Designing a minibinder against an SMI1/KNR4 family protein

How can a small helical protein grip a surface where acidic side chains lie among aromatic and aliphatic ones? Carboxylates are costly to pull out of water, while their oily neighbours prefer to be covered. This is the problem posed by a site on the SMI1/KNR4 family protein of Metabacillus fastidiosus. Every structure and binding effect described here is inferred by computation, and none has been observed in an experiment.

The target: MDHWTDMIAVMMSVKQEMQKYDKEKLWGYYLPETAAAESKITEAENCLGFFLDPYYKEFLKHANGWKGFSQTIDLFGTEELCQSEDMKYANMILNAIENSVIEESSFSRDQLLPIAATKTDKDLFVLTKWNKSSPRIVIWFAGEEVERFDNFKQFFLAMIDYNKDDLDYLKDHD

The starting binder: MTVVERINALIDIVERDFPKEAENLRHHNRRFKGLLEVAEELGGNYSPQFKFAIDSTYGFIMKVLKKLLSKLFGVDFN

The two are predicted to dock like this:
Amino acid sequence: MDHWTDMIAVMMSVKQEMQKYDKEKLWGYYLPETAAAESKITEAENCLGFFLDPYYKEFLKHANGWKGFSQTIDLFGTEELCQSEDMKYANMILNAIENSVIEESSFSRDQLLPIAATKTDKDLFVLTKWNKSSPRIVIWFAGEEVERFDNFKQFFLAMIDYNKDDLDYLKDHD
Amino acid sequence: MTVVERINALIDIVERDFPKEAENLRHHNRRFKGLLEVAEELGGNYSPQFKFAIDSTYGFIMKVLKKLLSKLFGVDFN
Repeated sequence: MDHWTDMIAVMMSVKQEMQKYDKEKLWGYYLPETAAAESKITEAENCLGFFLDPYYKEFLKHANGWKGFSQTIDLFGTEELCQSEDMKYANMILNAIENSVIEESSFSRDQLLPIAATKTDKDLFVLTKWNKSSPRIVIWFAGEEVERFDNFKQFFLAMIDYNKDDLDYLKDHD
Repeated sequence: MTVVERINALIDIVERDFPKEAENLRHHNRRFKGLLEVAEELGGNYSPQFKFAIDSTYGFIMKVLKKLLSKLFGVDFN
């Protein structure tokens, strides 16, 4: 069963509702990028030097990234993952996080792959790489660790909830 | 006492009875702290998108806290 199609449809519905109530047109309302070809995923993995997380890879097979995924946060696809300007900026954010914050996360910077970022604040989402002794998780940084998610699927579902919070705010201040 | 610290104190009050909600509030408050730090760096010169992020995060936190405090003490908060 293809759960990604349903989860993407739910997020699209939330963003469509947000667009109705966003009178000031604060954001662009972009569709998710078309599905990544298997060859594009393989090219990204070759460039990165490691295999992508299975949950994230399955998402990419349904949507190859999503601009404006949440507020000004762009969710990366294969075009961003290796040597893009978006990834360069995301790594600048990661490198600017204080060493004590990174140490408290129990990961080193080289164990973290940026997968979503904004250019308007400090929001950065990273996926843990190939750590044999730990599950691959998503960590949300905004200067400090905000939240961590058990896997990419749980991250995606949580971001639907964060977008619903924004929708509620827009409705309350219509 | 900073607004972030005041919010944490309110979360402490509701945490025993509403542990899942308190955890979610702490996530939002940590993001709120990060947004306020960027606002300070920008000197109050920030985009409407950034202002929305600050205002909506604070609004969510206070809306939920008012609901939980009302449940806990049996009164309506305005």

The binder meets the target with its second and third helices. Each mutant carries swaps in the binder and is compared with the working design, the best so far, which at first is the starting sequence.

1. What does His28Leu/Asp55Val do? Prediction: the pair is very harmful. His28, on helix 2, rests against target Tyr162 and hydrogen-bonds to target Asp165, while Asp55, on helix 3, only grazes target Tyr169. The mutant cannot be placed reliably on the target. Leucine's inability to make that hydrogen bond may contribute, though either swap could be responsible.

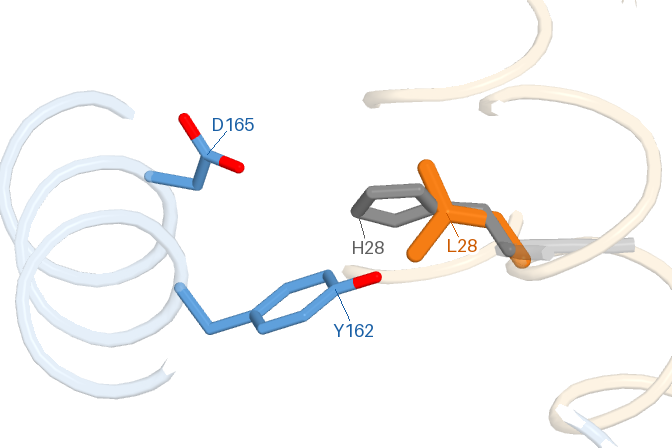
His28Leu beside target Tyr162 and Asp165, with the old side chain in gray, the new one in orange and the target's residues in blue. These views use one predicted model apiece and draw its polar contacts as dashes; only those that persist from model to model count as bonds in the text.

2. How does Arg31Gly/Phe50His fare? Prediction: it proves severely harmful. Arg31, on helix 2, forms salt bridges with target Asp121 and Asp123, hydrogen-bonds to target Gln71 and lies against target Trp140 and Val146. Phe50, on helix 3, also touches target Asp121. No dependable binding position emerges, plausibly because glycine offers neither arginine's charge nor its long stem.

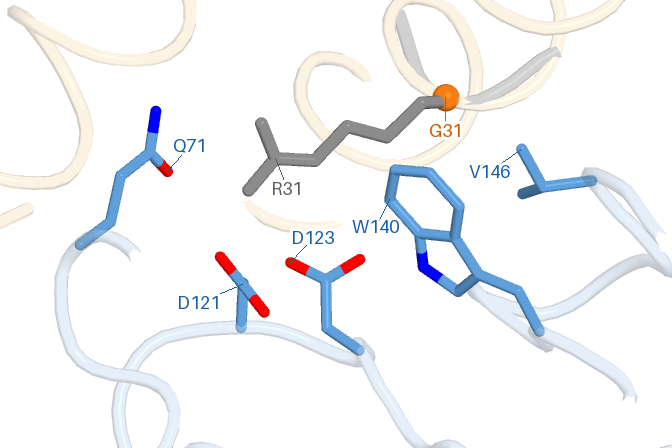
Arg31Gly, overlaid on the earlier design's pose, with target Gln71, Asp121, Asp123, Trp140 and Val146.

3. What follows from Leu35Asn/Ala53Tyr? Prediction: the result is strongly harmful. On helix 2, Asn35 loses leucine's faint touch on target Asp121. On helix 3, Ala53 only brushes target Gln71, whereas Tyr53 hydrogen-bonds to target Asp123. The binder shifts: its His27 leaves target Glu147 for the backbone of target Val146, and its His28 loses the bond to target Asp165 and meets target Trp140 and Val146. The larger ring may gain its bond by pushing the helices out of place.

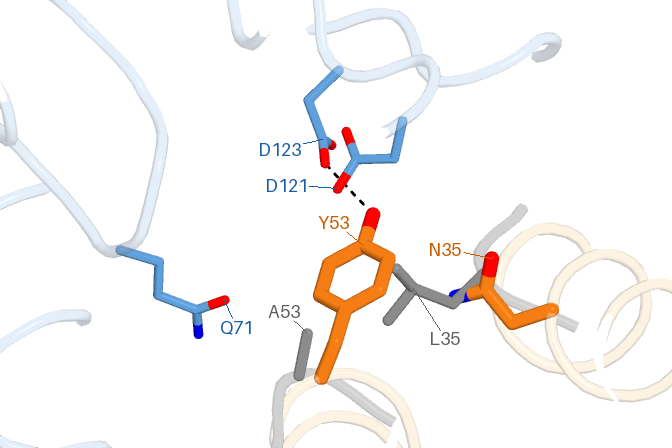
Leu35Asn/Ala53Tyr with target Gln71, Asp121 and Asp123.

4. What about Phe52Ile/Gly59Val? Prediction: these helix 3 swaps are very harmful. Phe52 nestles among target Leu26, Trp27, Asp166, Tyr169 and Leu170, and Gly59 just reaches target Tyr169. The modelled complex becomes uncertain. Isoleucine probably cannot cover this largely hydrophobic patch as the ring does, and valine may add crowding.

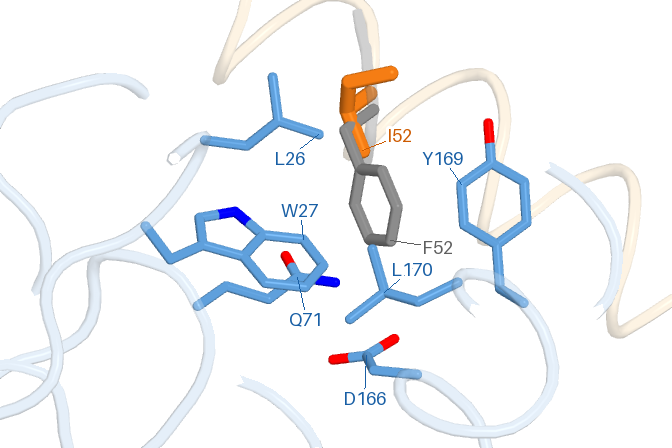
Phe52Ile with target Leu26, Trp27, Gln71, Asp166, Tyr169 and Leu170.

5. How does the binder respond to Arg30Gln/Arg31Val? Prediction: the change is highly harmful. Arg30, on helix 2, hydrogen-bonds to the backbone of target Glu145 and Val146, next to Arg31 and its salt bridges. With both arginines gone, no convincing arrangement is found. Shorter, neutral side chains likely lack the reach and charge for this acidic region.

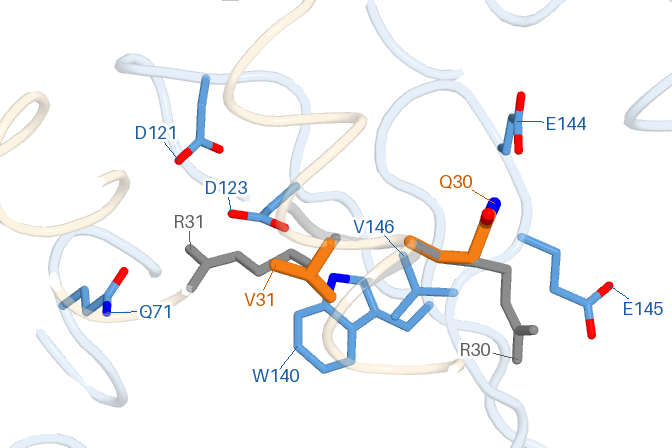
Arg30Gln/Arg31Val, overlaid on the earlier design's pose, with target residues including Asp121, Asp123, Glu145 and Val146.

6. What is the effect of Val38Lys/Ala53Leu? Prediction: a very harmful one. Val38, on helix 2, sits against target Asp121 and Lys122, and Ala53 lies near target Gln71. Lysine might be repelled by target Lys122, or leucine might be too bulky, but the mutant's placement is too uncertain to tell.

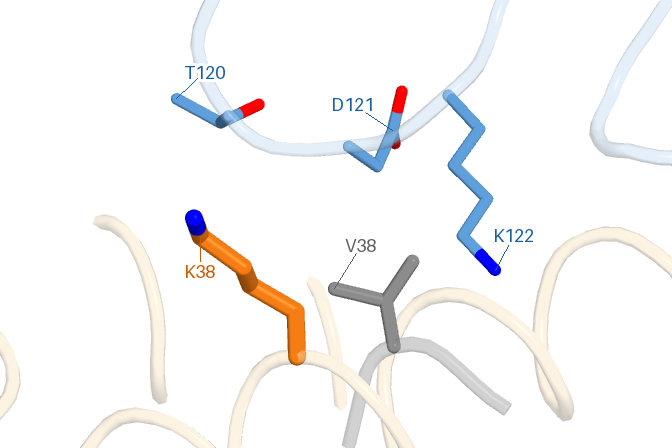
Val38Lys with target Thr120, Asp121 and Lys122.

7. What happens with Phe50Tyr/Phe60Tyr? Prediction: adding these hydroxyls is severely harmful. Both helix 3 rings keep their partners, target Asp121 and Asp165 respectively. Elsewhere, binder His28 loses its hydrogen bond to target Asp165, and binder Lys33 and Glu37 ease away from target Glu144. The lost bond may matter, but the contacts do not fully explain so large a drop.

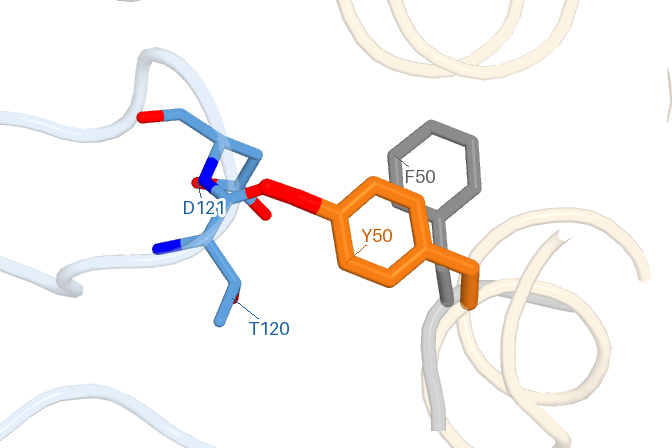
Phe50Tyr with target Thr120 and Asp121.

8. Where does Glu37Asp/Phe52Val lead? Prediction: to a strongly harmful result. Glu37, on helix 2, lies near the like-charged target Glu144, and aspartate keeps that charge. Valine removes the ring that spans target Leu26, Trp27 and Tyr169, and no trustworthy complex remains. As in mutant 4, losing Phe52 is the likely cause, though it is not tested alone.

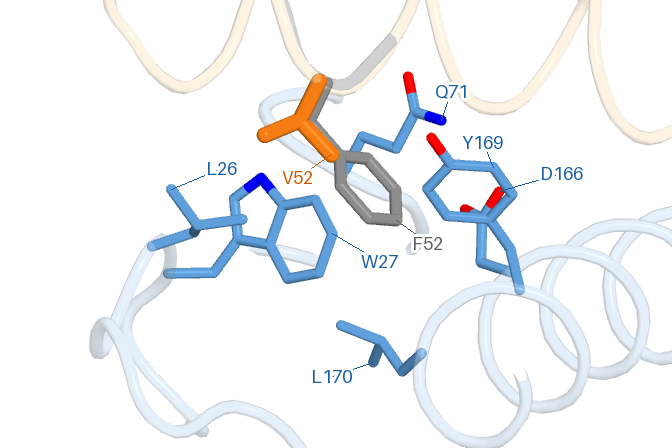
Phe52Val, overlaid on the earlier design's pose, with target residues including Leu26, Trp27, Tyr169 and Leu170.

9. How does Asn24Asp/Ala53Phe compare? Prediction: it is very harmful. Asn24, on helix 2, skims target Tyr162, as Ala53 does target Gln71, and the mutant has no well-defined seat. Extra negative charge may suit this acidic surface poorly. Together with mutants 3 and 6, the result also suggests little room at position 53.

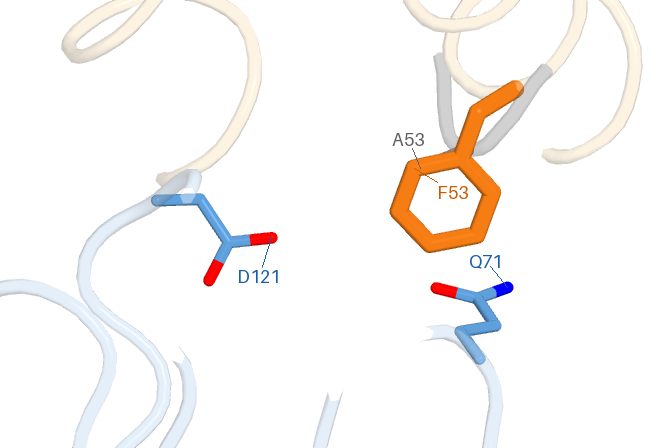
Ala53Phe, overlaid on the earlier design's pose, with target Gln71 and Asp121.

10. What comes of His28Gln/Asp55Ile? Prediction: together they are highly harmful. Gln28 stays against target Tyr162 and hydrogen-bonds to it, but lacks histidine's bond to target Asp165. Ile55 settles onto target Tyr169 and binder Gln49 onto target Trp27, while binder His27 loses its bond to target Glu147. The added packing apparently fails to repay the bonds lost to carboxylates.

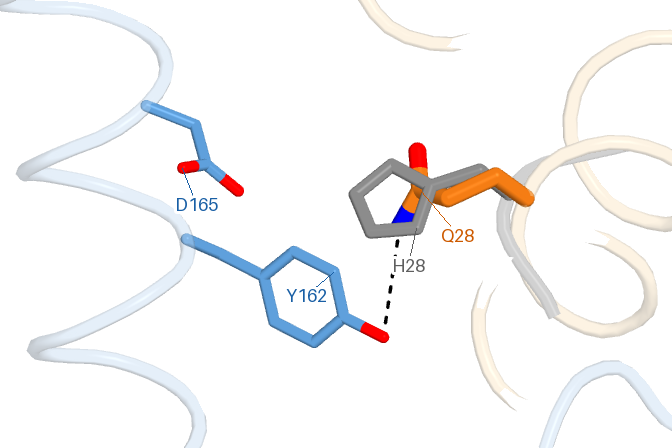
His28Gln with target Tyr162 and Asp165.

11. What does Asn24Lys/Leu35Asn bring? Prediction: the pair is harmful, though less so than the earlier ones. Lys24 trades a light touch on target Tyr162 for a salt bridge with target Asp165, but binder His28 loses its bond to that same carboxylate. Asn35 finds no lasting partner. Lysine may simply displace histidine, or the loss of Leu35 may carry the cost.

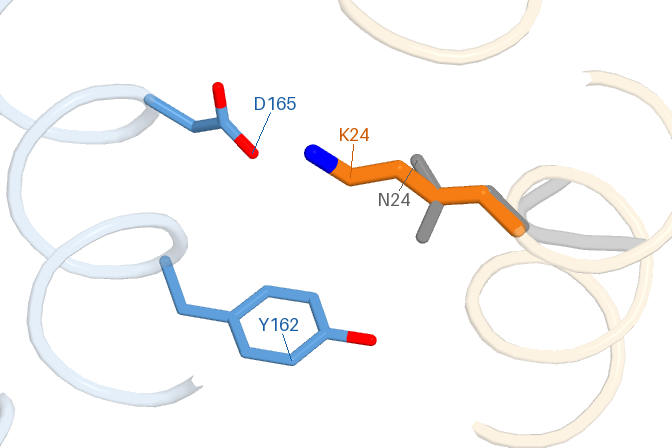
Asn24Lys with target Tyr162 and Asp165.

12. And Arg31Leu/Lys63Ala? Prediction: this mutant is severely harmful. It removes the charges with which Arg31 pairs with target Asp121 and Asp123, and Lys63, on helix 3, with target Asp172. Its position on the target is left unresolved. Hydrophobic bulk seems a poor substitute for Arg31, although the lysine's loss may share the blame.

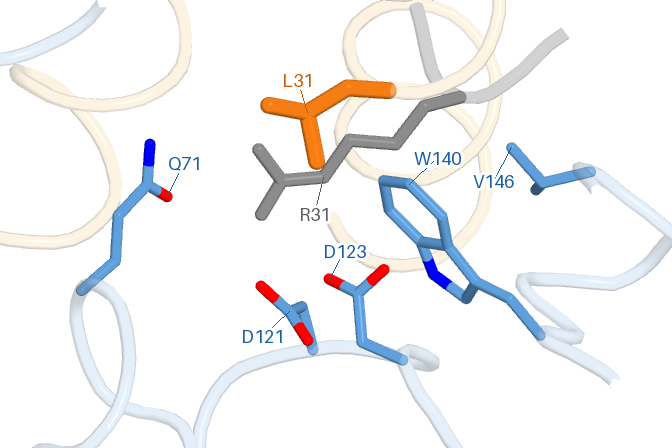
Arg31Leu with target Gln71, Asp121, Asp123, Trp140 and Val146.

13. How does His28Arg/Phe60Arg fare? Prediction: the pair is helpful. Arg28 still lies against target Tyr162 and replaces the hydrogen bond to target Asp165 with a salt bridge. Arg60 keeps phenylalanine's contact with that aspartate and adds its own salt bridge, while binder Gln49 gains contact with target Trp27. Arginine likely suits this spot because it can pack and pair charges at once. This mutant becomes the working design.

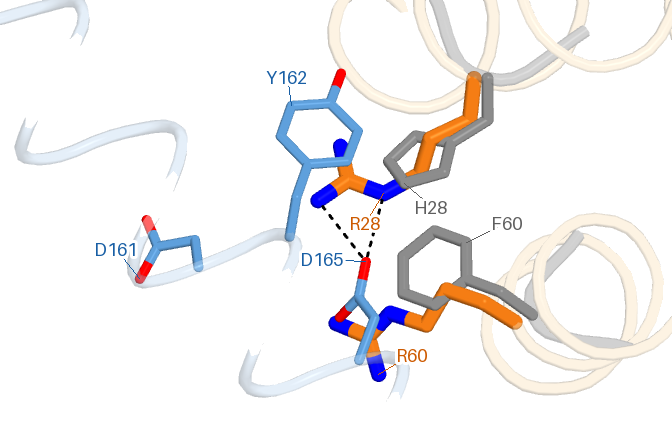
His28Arg/Phe60Arg with target Asp161, Tyr162 and Asp165.

14. What happens with Lys51Arg/Arg60Phe? Prediction: the change is harmless, leaving the design about level. Position 51, on helix 3, has no steady target partner with either side chain. Phe60 touches target Asp165 without a salt bridge, binder Gln49 exchanges target Trp27 for target Thr72, and binder Ser56 loses a hydrogen bond to target Asp166. Arg28 therefore probably supplies most of the previous gain, unless Arg51 compensates indirectly. The working design keeps Lys51 and Arg60.

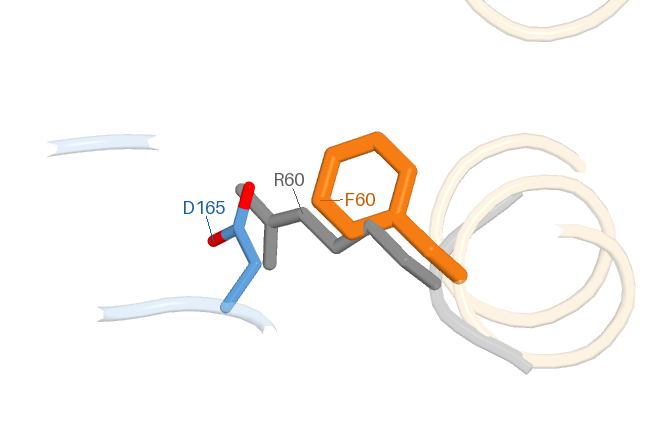
Arg60Phe with target Asp165.

15. What does Gly34Ser/Thr57Ile do? Prediction: it has a helpful effect. Gly34, on helix 2, scarcely reaches target Ala142, whereas serine fits against it and hydrogen-bonds to its backbone. Position 57, on helix 3, makes no lasting target contact before or after. Binder Arg31 loses contact with target Val146, as does binder Phe50 with target Asp121. The serine bond is the visible explanation, but isoleucine could help by steadying the fold. Both swaps join the working design.

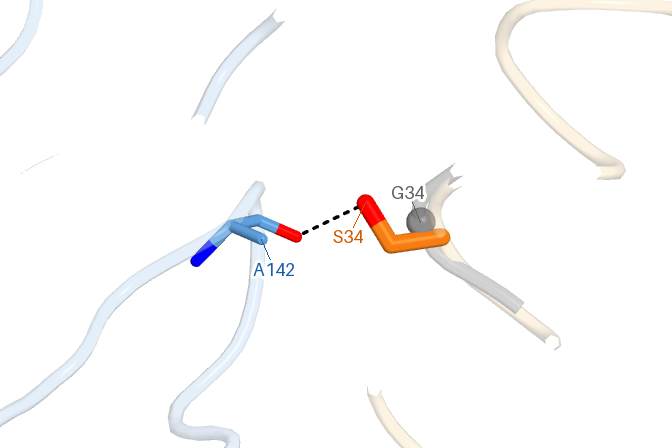
Gly34Ser with target Ala142.

16. What follows from Ser56Arg/Arg60Lys? Prediction: these swaps are harmful. Ser56, on helix 3, hydrogen-bonds to target Asp166 and touches target Tyr169. Arg56 keeps the tyrosine contact and forms salt bridges with target Asp165 and Asp166, while Lys60 retains the bridge to target Asp165. However, binder His27 loses its bond to target Glu147, and binder Asp55 its packing against target Tyr169. The new bulk may disturb the wider fit, and neither swap is kept.

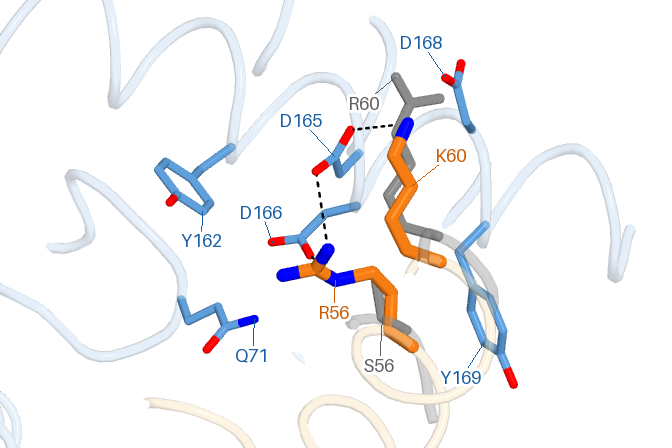
Ser56Arg/Arg60Lys with target residues including Asp165, Asp166 and Tyr169.

The best design overall is mutant 15, which carries His28Arg/Gly34Ser/Thr57Ile/Phe60Arg. It is predicted to be far better than the start, and its interface is modelled with confidence.

Its sequence: MTVVERINALIDIVERDFPKEAENLRHRNRRFKSLLEVAEELGGNYSPQFKFAIDSIYGRIMKVLKKLLSKLFGVDFN

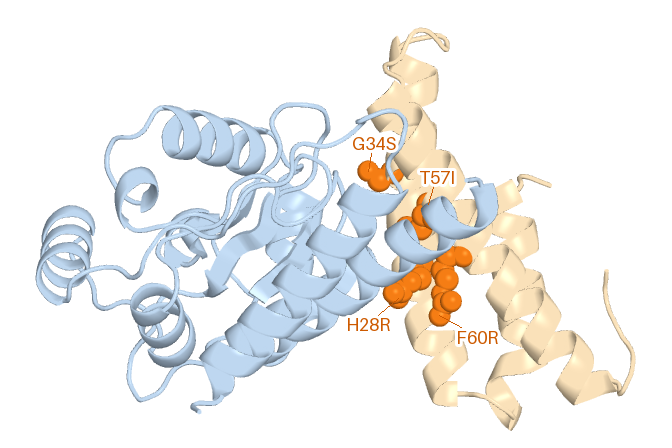
The whole final complex, with the target in pale blue, the binder in pale orange and the side chains that differ from the start as orange spheres.

What, then, does this target want? On binder helix 2, the predictions favor long, positive side chains that also pack: Arg28 at target Tyr162 and Asp165, and Arg31 at target Gln71, Asp123 and Trp140. Arg30 and a small Ser34 hydrogen-bond to the target's backbone, while His27, Lys33 and Glu41 meet target Glu147, Glu144 and Lys122. On helix 3, they favor an aromatic Phe52 in the hydrophobic patch around target Trp27 and Tyr169, small residues at 53 and 56, and Lys63 beside target Asp172. Position 60 appears to accept arginine or phenylalanine.

Because the swaps come in pairs, each single-position lesson is an inference. Still, the predictions argue against replacing Arg31 or Phe52 with aliphatic residues, enlarging Ala53, or breaking the link between position 28 and target Asp165. They favor a new salt bridge only where the surrounding polar contacts survive it.